The binder covers a largely hydrophobic surface on a bacterial polyketide cyclase. There, a leucine-rich helix bearing an arginine lies next to a proline flanked by leucines, with a glycine-rich loop and an aspartate off to one side.

Target sequence: MQIESTILIHAPAASVFALYADVANWTDWDPDVKSASINGAFASGSTGVIVPNGGPKSTVVFNQVVPNRGFHVLCKLPLCRMRFEHELVPAGQATKATHRVVFEGLLAPLFGRLIGAGMRQSQPHALQSLKRVAEERLSAHATPRRTQADGDQPGQPQRR

The starting design is a helical minibinder of 74 residues: SEARRAEKRELKREVEETKDRLEAEFREAKKKVVEAKPEGERERIAAEMEESFGRFMRRFMRFAEAAIEERFAQ

Here is the predicted structure of the unmutated complex.
Amino acid sequence: MQIESTILIHAPAASVFALYADVANWTDWDPDVKSASINGAFASGSTGVIVPNGGPKSTVVFNQVVPNRGFHVLCKLPLCRMRFEHELVPAGQATKATHRVVFEGLLAPLFGRLIGAGMRQSQPHALQSLKRVAEERLSAHATPRRTQADGDQPGQPQRR
Amino acid sequence: SEARRAEKRELKREVEETKDRLEAEFREAKKKVVEAKPEGERERIAAEMEESFGRFMRRFMRFAEAAIEERFAQ
Repeated sequence: MQIESTILIHAPAASVFALYADVANWTDWDPDVKSASINGAFASGSTGVIVPNGGPKSTVVFNQVVPNRGFHVLCKLPLCRMRFEHELVPAGQATKATHRVVFEGLLAPLFGRLIGAGMRQSQPHALQSLKRVAEERLSAHATPRRTQADGDQPGQPQRR
Repeated sequence: SEARRAEKRELKREVEETKDRLEAEFREAKKKVVEAKPEGERERIAAEMEESFGRFMRRFMRFAEAAIEERFAQ
């Protein structure tokens, strides 16, 4: 069983890959992540920890890390493994990003039913967020932005 | 909705059926392993297998129940 979404990001593959490689700051673009860390280099075989929003902390292994092309994350469940695949394909000046989750093992059909529907709903939103952040950072490099230190709205309390 | 509540009940039933199947498979595997051991070791090995399987089943049930509750919490 697998769940897959694709989006076109108007930024070079290297720009998108830099967001993937910055594991400690995945919360900048991935709304499904509460925190993430990696032990050592962003490379195949490295271990890490991901705390998803609404789920338990998970020890993971990074795999198939290919600069500017993609990477995998492997997460173990009871008698089941999830492989989170991230693929980048250049499309002119843009990049086609694909995120895919593959369930493997004896209990893959069960875990696919238990958590797959939620992942189908959340995966496109994570890709849209990745697109937004990658494109905003590219634009910020080309046109320096003024900080919003000064409010221009009078008198009302606002939450940001 | 009634459809959403029915889906939740069905997933809970599937988790319980999976638990029962895993327990049955464990009982058969334990019997074979223990019978292959010297008589003086059988009780210790059976207890170690029960404890290991117990830890696995608790982790499985906690994860599965949490996944169902999060799936249907809104």

All structures and binding outcomes described here come from computation, and none has been measured. Each design is made from the best one so far, called the parent, and compared with it. Substitutions are always in the binder. The starting design, which has no reliably predicted position on the target, is the first parent.

Glu70Thr and Arg71His, near the end of the binder's second helix, give a design that underperforms its parent in silico. Two long, charged side chains become shorter polar ones. Neither sequence can be placed on the target with confidence, so there are no contacts to explain the difference, and the pair is dropped.

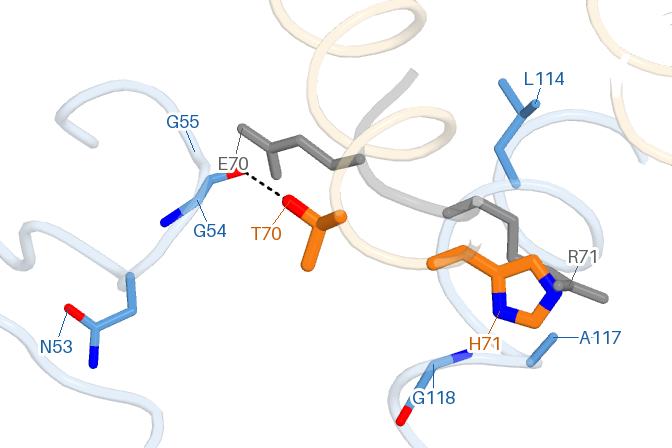
Glu70Thr and Arg71His, with old side chains in gray, new ones in orange and target residues, including Asn53, Gly54, Leu114 and Ala117, in blue. Only one of the repeated predictions is pictured each time, with dashes for its possible hydrogen bonds; the discussion ignores those that don't recur across predictions.

With Phe63Val, also in the second helix, predicted binding is much stronger. The binder now takes up a defined position, with Val63 resting against the target's Pro78 and Phe111. Both side chains are hydrophobic, so the likely difference is fit: the phenyl ring may hold the helix away from a surface that the compact valine lets it reach. This design becomes the parent.

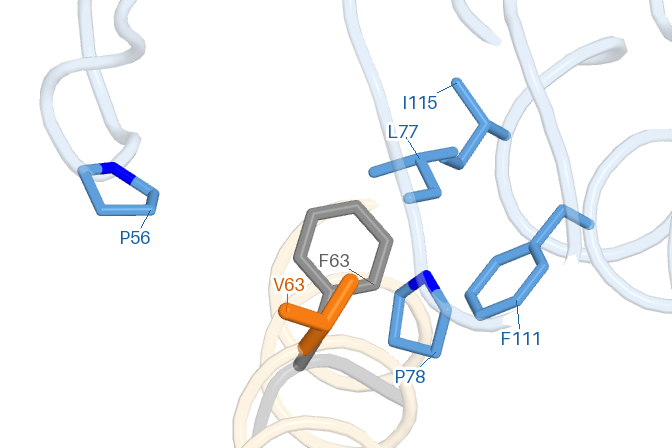
Phe63Val among target residues Pro56, Leu77, Pro78, Phe111 and Ile115.

Glu14Tyr, Val15Ile and Leu22Tyr, all in the first helix, are together expected to reduce affinity sharply. In the parent, Glu14 forms a salt bridge with target Arg113, Val15 lies against target Leu114, and Leu22 only grazes target Leu79 and Leu107. The new design has no dependable binding mode and is discarded. Losing the charge pair is one plausible cause, but all three positions also gain bulk.

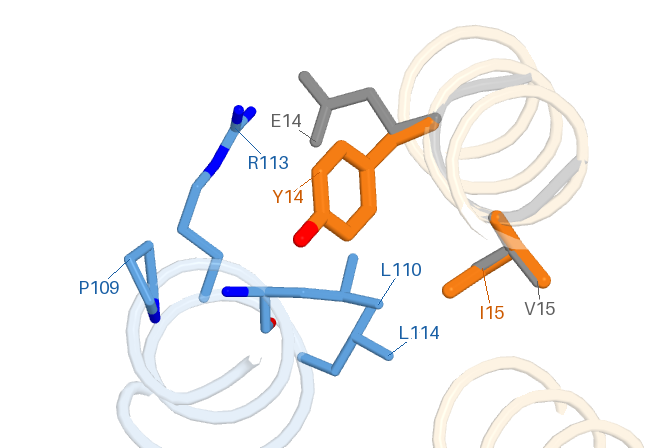
Glu14Tyr and Val15Ile, overlaid on the parent's pose, near target Leu110, Arg113 and Leu114.

Glu14Asn on its own makes predicted binding much weaker. Asparagine is shorter than glutamate and uncharged, so it cannot reproduce the salt bridge to target Arg113, and the binder's placement becomes uncertain. This suggests that the charge pair helps fix the first helix on an otherwise greasy surface. Glu14 stays.

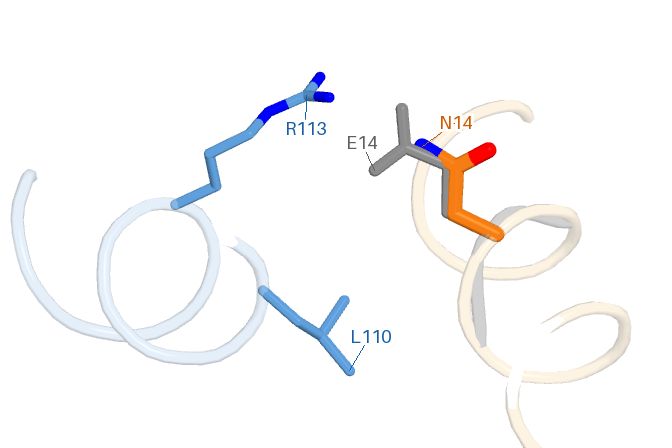
Glu14Asn, superimposed on the parent's pose, beside target Leu110 and Arg113.

The design combining Leu11Phe, Phe60Leu and Glu70Gly is expected to be a far weaker binder. The parent's Phe60 spans target Pro78, Leu107, Leu110 and Phe111, whereas leucine reaches only Pro78 and Phe111. Phe11 keeps the old contact with target Leu114 and adds Arg113, and Gly70 gives up a faint touch on target Asn53 and Gly54. Elsewhere, binder Thr18 leaves target Leu107, and binder Arg71 loses its hydrogen bond to the backbone of target Arg113. Thinner packing at position 60 may loosen the interface, though the three effects cannot be separated. None is kept.

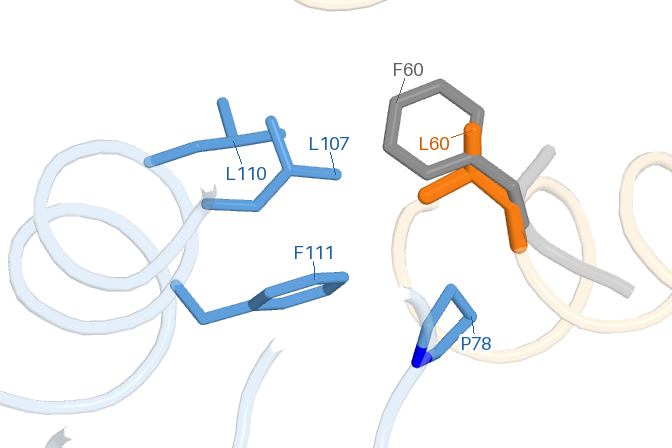
Phe60Leu facing target Pro78, Leu107, Leu110 and Phe111.

When Val15Ile is paired with Ala67Met, predicted binding is reduced. Ile15 meets target Leu114 just as valine does. Ala67 sits against target Leu114 and Ile115, and methionine extends that reach to Leu77 and Phe111. The wider contact brings no net benefit, perhaps because extra bulk crowds a closely fitting interface. The parent is retained.

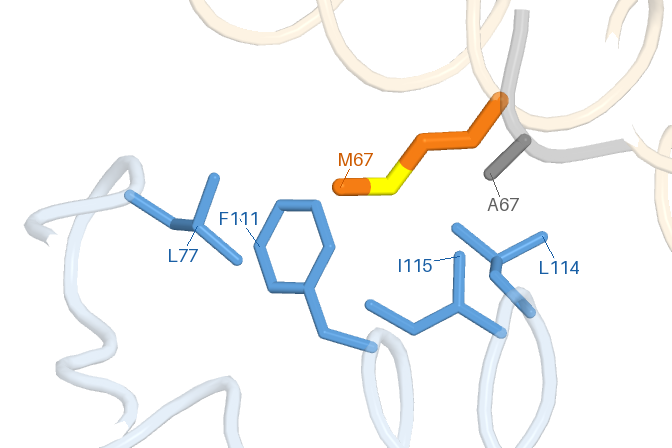
Ala67Met with target Leu77, Phe111, Leu114 and Ile115.

The single substitution Ile68Thr underperforms the parent in silico. Isoleucine packs against target Leu114, which the smaller, more polar threonine hardly reaches. The cost probably comes from leaving that leucine less well covered, and Ile68 remains.

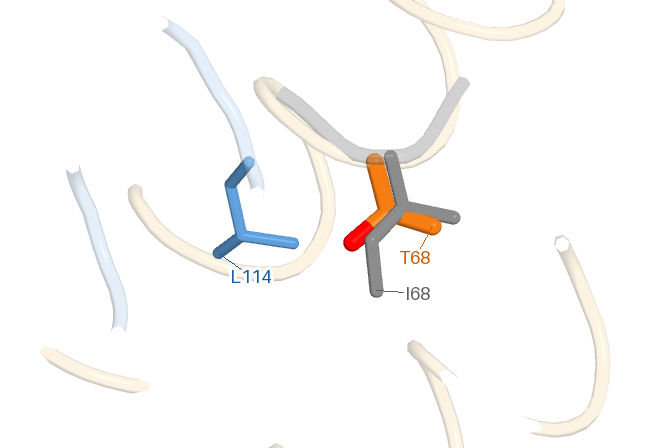
Ile68Thr next to target Leu114.

Phe56Ser, Val63Thr and Gln74Gly together leave predicted binding greatly reduced. In the parent, binder Phe56 covers target Pro78 and Leu79, Val63 meets target Pro78 and Phe111, and the terminal Gln74 makes no lasting contact. The substituted binder finds no well-defined position and is set aside. Hydroxyl groups at 56 and 63 would be poor partners for the nonpolar ring of target Pro78, a reasonable explanation although neither substitution is tested alone.

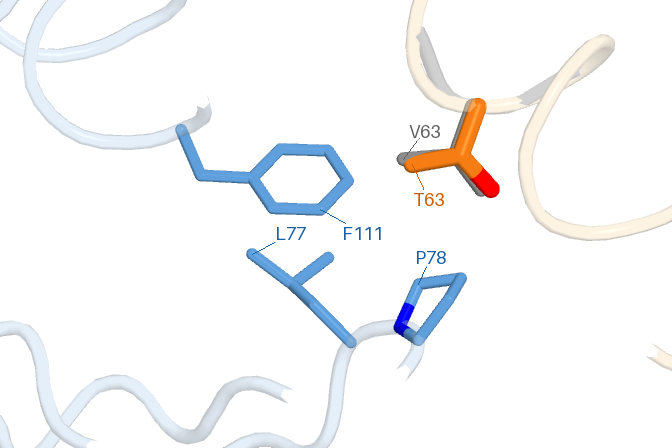
Val63Thr beside target Leu77, Pro78 and Phe111.

Arg59Trp and Glu70Asp together are expected to enhance affinity greatly. Arg59 hydrogen-bonds to the backbone of target Lys76 and leans on Pro78. Tryptophan gives up that bond and lies across both Leu77 and Pro78 of the target. Asp70, meanwhile, settles against target Gly54, where glutamate only brushes the loop. A broad ring plausibly suits the leucine and proline better than a flexible, charged chain, but either substitution may contribute. Both pass into the new parent.

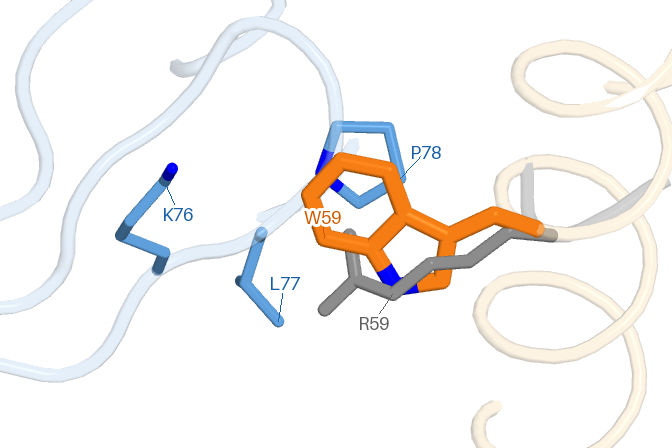
Arg59Trp alongside target Lys76, Leu77 and Pro78.

After Glu10Asp, predicted binding is essentially unchanged. This first-helix side chain is shortened but keeps its negative charge, and neither version has a persistent contact with the target, which fits the neutral result. The parent keeps Glu10.

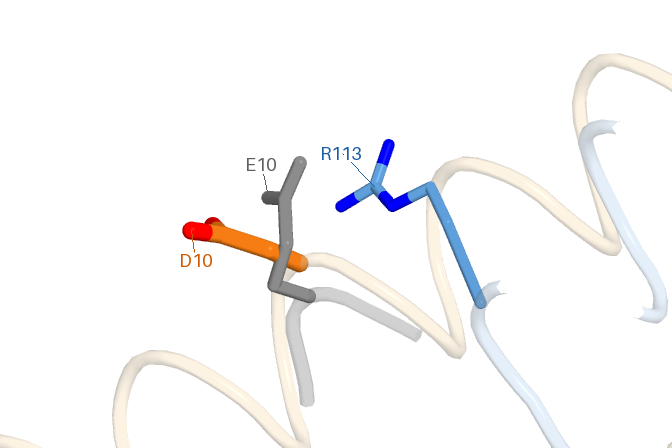
Glu10Asp, shown with target Arg113.

Combining Glu10Asp with Asp70Arg gives a design expected to be a weaker binder. Position 10 again stays clear of the target. Arg70 retains the aspartate's contact with target Gly54, adds packing against Pro52 and hydrogen-bonds to the backbone of Asn53. These added contacts do not account for the decline, and the design is not adopted.

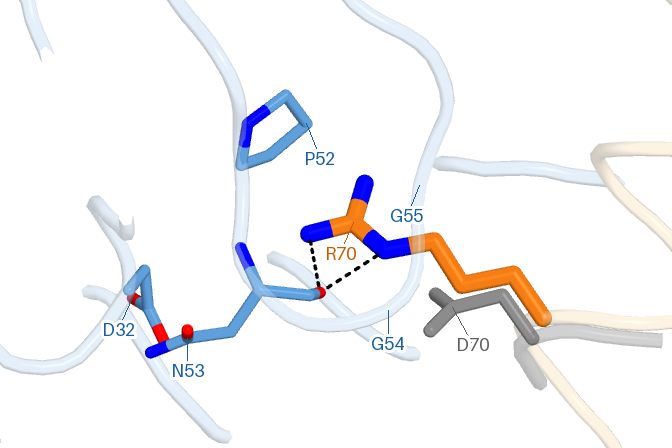
Asp70Arg near target Asp32 and the loop from Pro52 to Gly55.

With Leu11Trp, Trp59Ile and Ala67Ile, predicted binding is far weaker. In the parent, Leu11 rests on target Leu114, Trp59 covers target Leu77 and Pro78, and Ala67 fits against target Leu114 and Ile115. The new design cannot be placed reliably. It adds bulk at two positions facing the same leucine while removing the broad ring at 59, so crowding, lost coverage or both could be responsible. The parent stands.

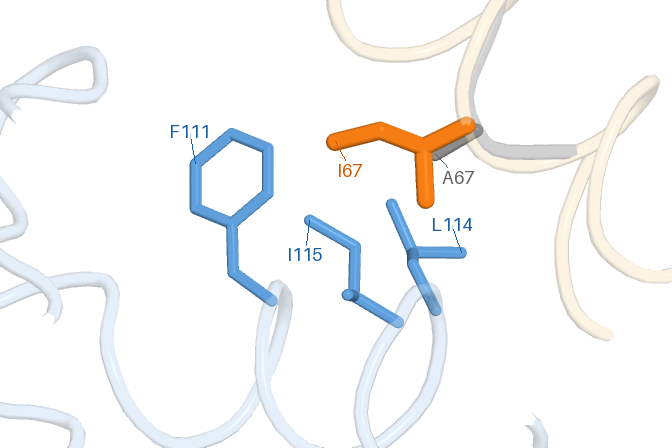
Ala67Ile, overlaid on the parent's pose, with target Phe111, Leu114 and Ile115.

A design carrying Glu10Asp, Lys32Arg and Asp70Arg outperforms the parent in silico. Where Asp70 meets only target Gly54, Arg70 lies against Pro52 and Gly54, bonds to the Asn53 backbone and now also forms a salt bridge with target Asp32. Binder Ala67 loses its contact with target Leu114. The only difference from the earlier pairing of Glu10Asp and Asp70Arg is Lys32Arg, so that substitution tips the balance in this background, yet binder position 32, like position 10, has no stable contact with the target before or after. The new salt bridge may underlie the gain, but the contacts do not show how Lys32Arg would promote it. All three substitutions are carried forward.

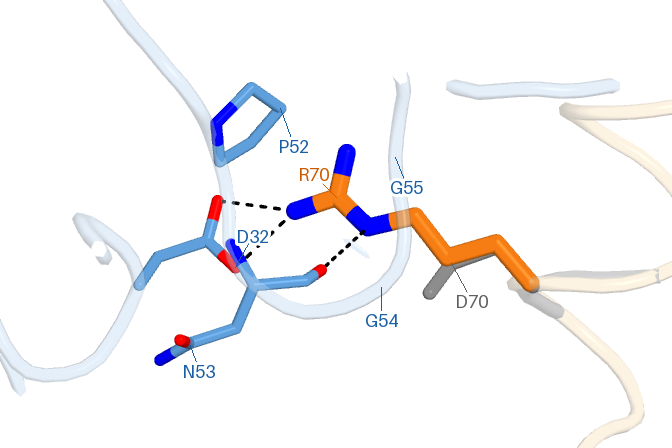
Asp70Arg with target Asp32, Pro52, Asn53, Gly54 and Gly55.

Thr18Glu, Trp59Met and Ala67Tyr are jointly expected to reduce affinity severely. The parent's Thr18 sits against target Leu107 and Leu110, Trp59 against target Leu77 and Pro78, and Ala67 against target Ile115. The substitutions bring a negative charge toward two leucines, exchange a flat ring for a narrow chain, and put a large aromatic group where a methyl fits. Any of these could explain why no clear binding mode emerges, and all are dropped.

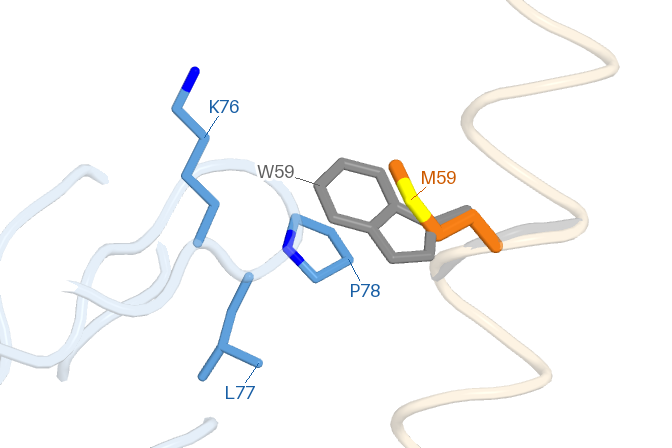
Trp59Met, superimposed on the parent's pose, beside target Lys76, Leu77 and Pro78.

Trp59Arg with Arg70His underperforms the parent in silico. The restored Arg59 regains its hydrogen bond to the backbone of target Lys76 and still meets Pro78, but it does not cover Leu77. His70 rests on target Gly54 and bonds to the backbones of Asn53 and Gly54, without arginine's salt bridge to Asp32 or its contact with Pro52. The new backbone bonds apparently do not make up for the lost packing and charge pair, though each substitution's share is unknown. Trp59 and Arg70 stay.

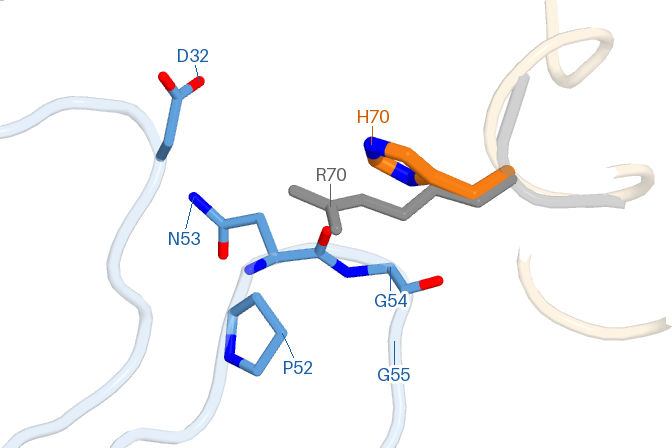
Arg70His near target Asp32 and the loop from Pro52 to Gly55.

For Leu22Pro combined with Val63Ile, predicted binding is greatly reduced. Leu22 only skims target Leu79 and Leu107 in the parent, while Val63 nestles against target Pro78 and Phe111. After the substitutions, the binder's position is uncertain. Proline lacks the backbone hydrogen that a helix needs and may kink the first helix, and isoleucine's extra carbon may crowd a site where valine is also favored over phenylalanine. The two possibilities cannot be told apart, and neither substitution is kept.

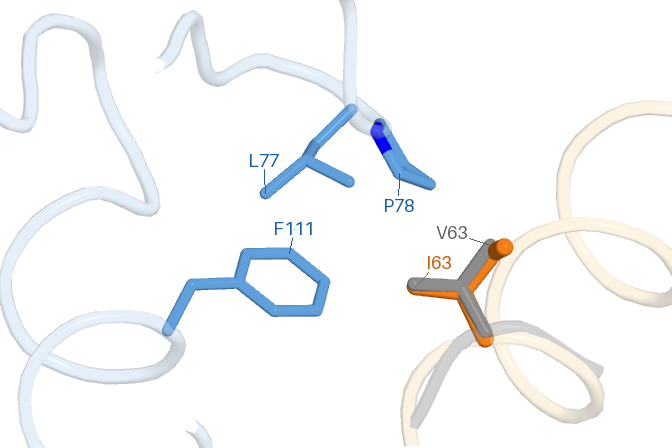
Val63Ile, laid over the parent's pose, facing target Leu77, Pro78 and Phe111.

The design with Glu14Asn and Phe60Met is expected to be a much weaker binder. In this parent, Glu14 lies against target Leu110 as well as pairing with Arg113, and Phe60 bridges target Pro78, Leu107, Leu110 and Phe111. No trustworthy placement remains once both are replaced. Glu14Asn alone has the same effect in an earlier parent, so the result says little about methionine at 60. The design is set aside.

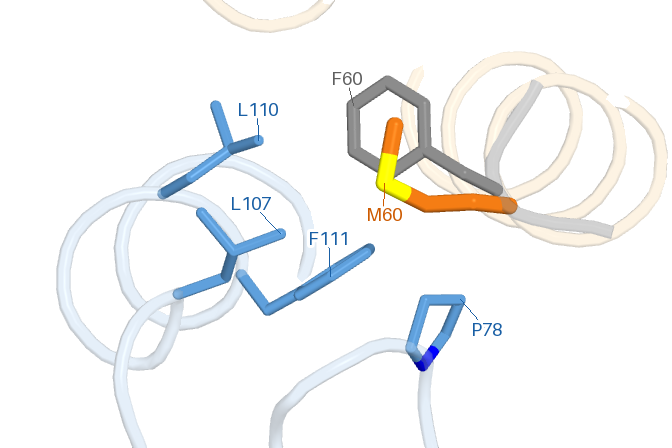
Phe60Met, overlaid on the parent's pose, among target Pro78, Leu107, Leu110 and Phe111.

Leu11Asn and Thr18Ser, both in the first helix, make predicted binding far weaker. The parent's Leu11 covers target Leu114, and its Thr18 meets target Leu107 and Leu110. Asparagine puts a polar amide in place of a hydrocarbon, and serine lacks threonine's methyl group. Both leave less nonpolar surface to face the target's leucines, which may be why the binder no longer has a defined position. The parent is retained.

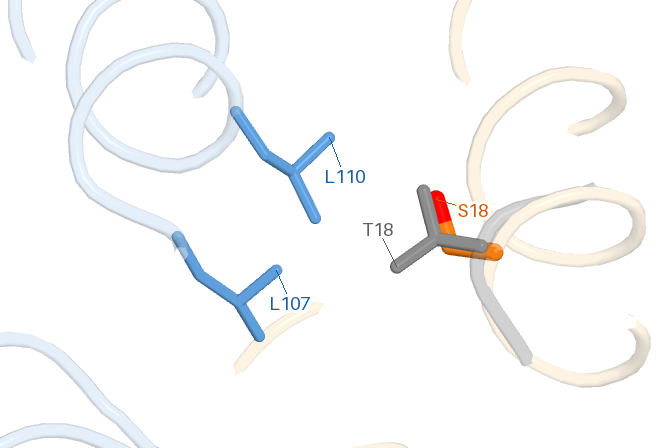
Thr18Ser, superimposed on the parent's pose, next to target Leu107 and Leu110.

The best design overall carries Glu10Asp, Lys32Arg, Arg59Trp, Phe63Val and Glu70Arg relative to the start. It far outperforms the starting design in silico, and its interface is predicted with confidence.

Final sequence: SEARRAEKRDLKREVEETKDRLEAEFREAKKRVVEAKPEGERERIAAEMEESFGRFMRWFMRVAEAAIERRFAQ

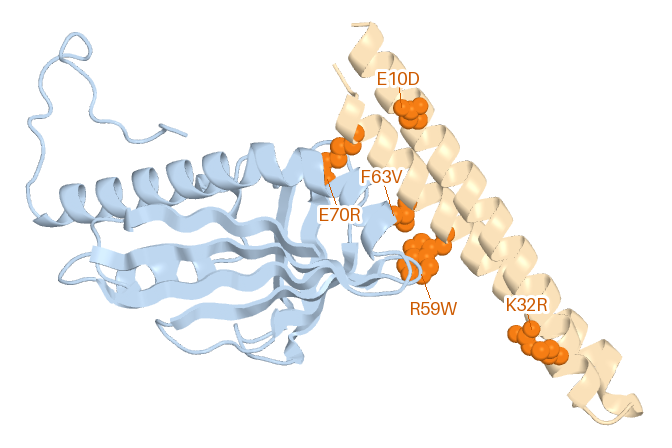
The whole final complex, with the target in pale blue, the binder in pale orange and the side chains that differ from the start as orange spheres.

Against this target, the predictions favor a closely fitted hydrophobic face with charged partners at its edges. On the binder's second helix, the aromatic Phe56, Trp59 and Phe60 gather around target Pro78 and the nearby leucines. Compact nonpolar side chains are preferred next to them: valine at 63, the clearest single gain, and alanine at 67, although larger residues there are tested only in combinations. Binder Leu11, Val15 and Ile68 cover target Leu114, while Thr18 meets target Leu107 and Leu110.

At the edges, the predictions favor glutamate at 14 to pair with target Arg113, whose backbone also bonds to binder Arg71. Arginine at 70 can reach target Asp32 and the glycine-rich loop, but it is favored only in the design that also has Lys32Arg. The modelled outcomes argue against removing the charge at 14, putting polar side chains on the hydrophobic face, adding bulk at 63 or 67, and placing proline within a helix, with the caution that much of this evidence comes from substitutions made together.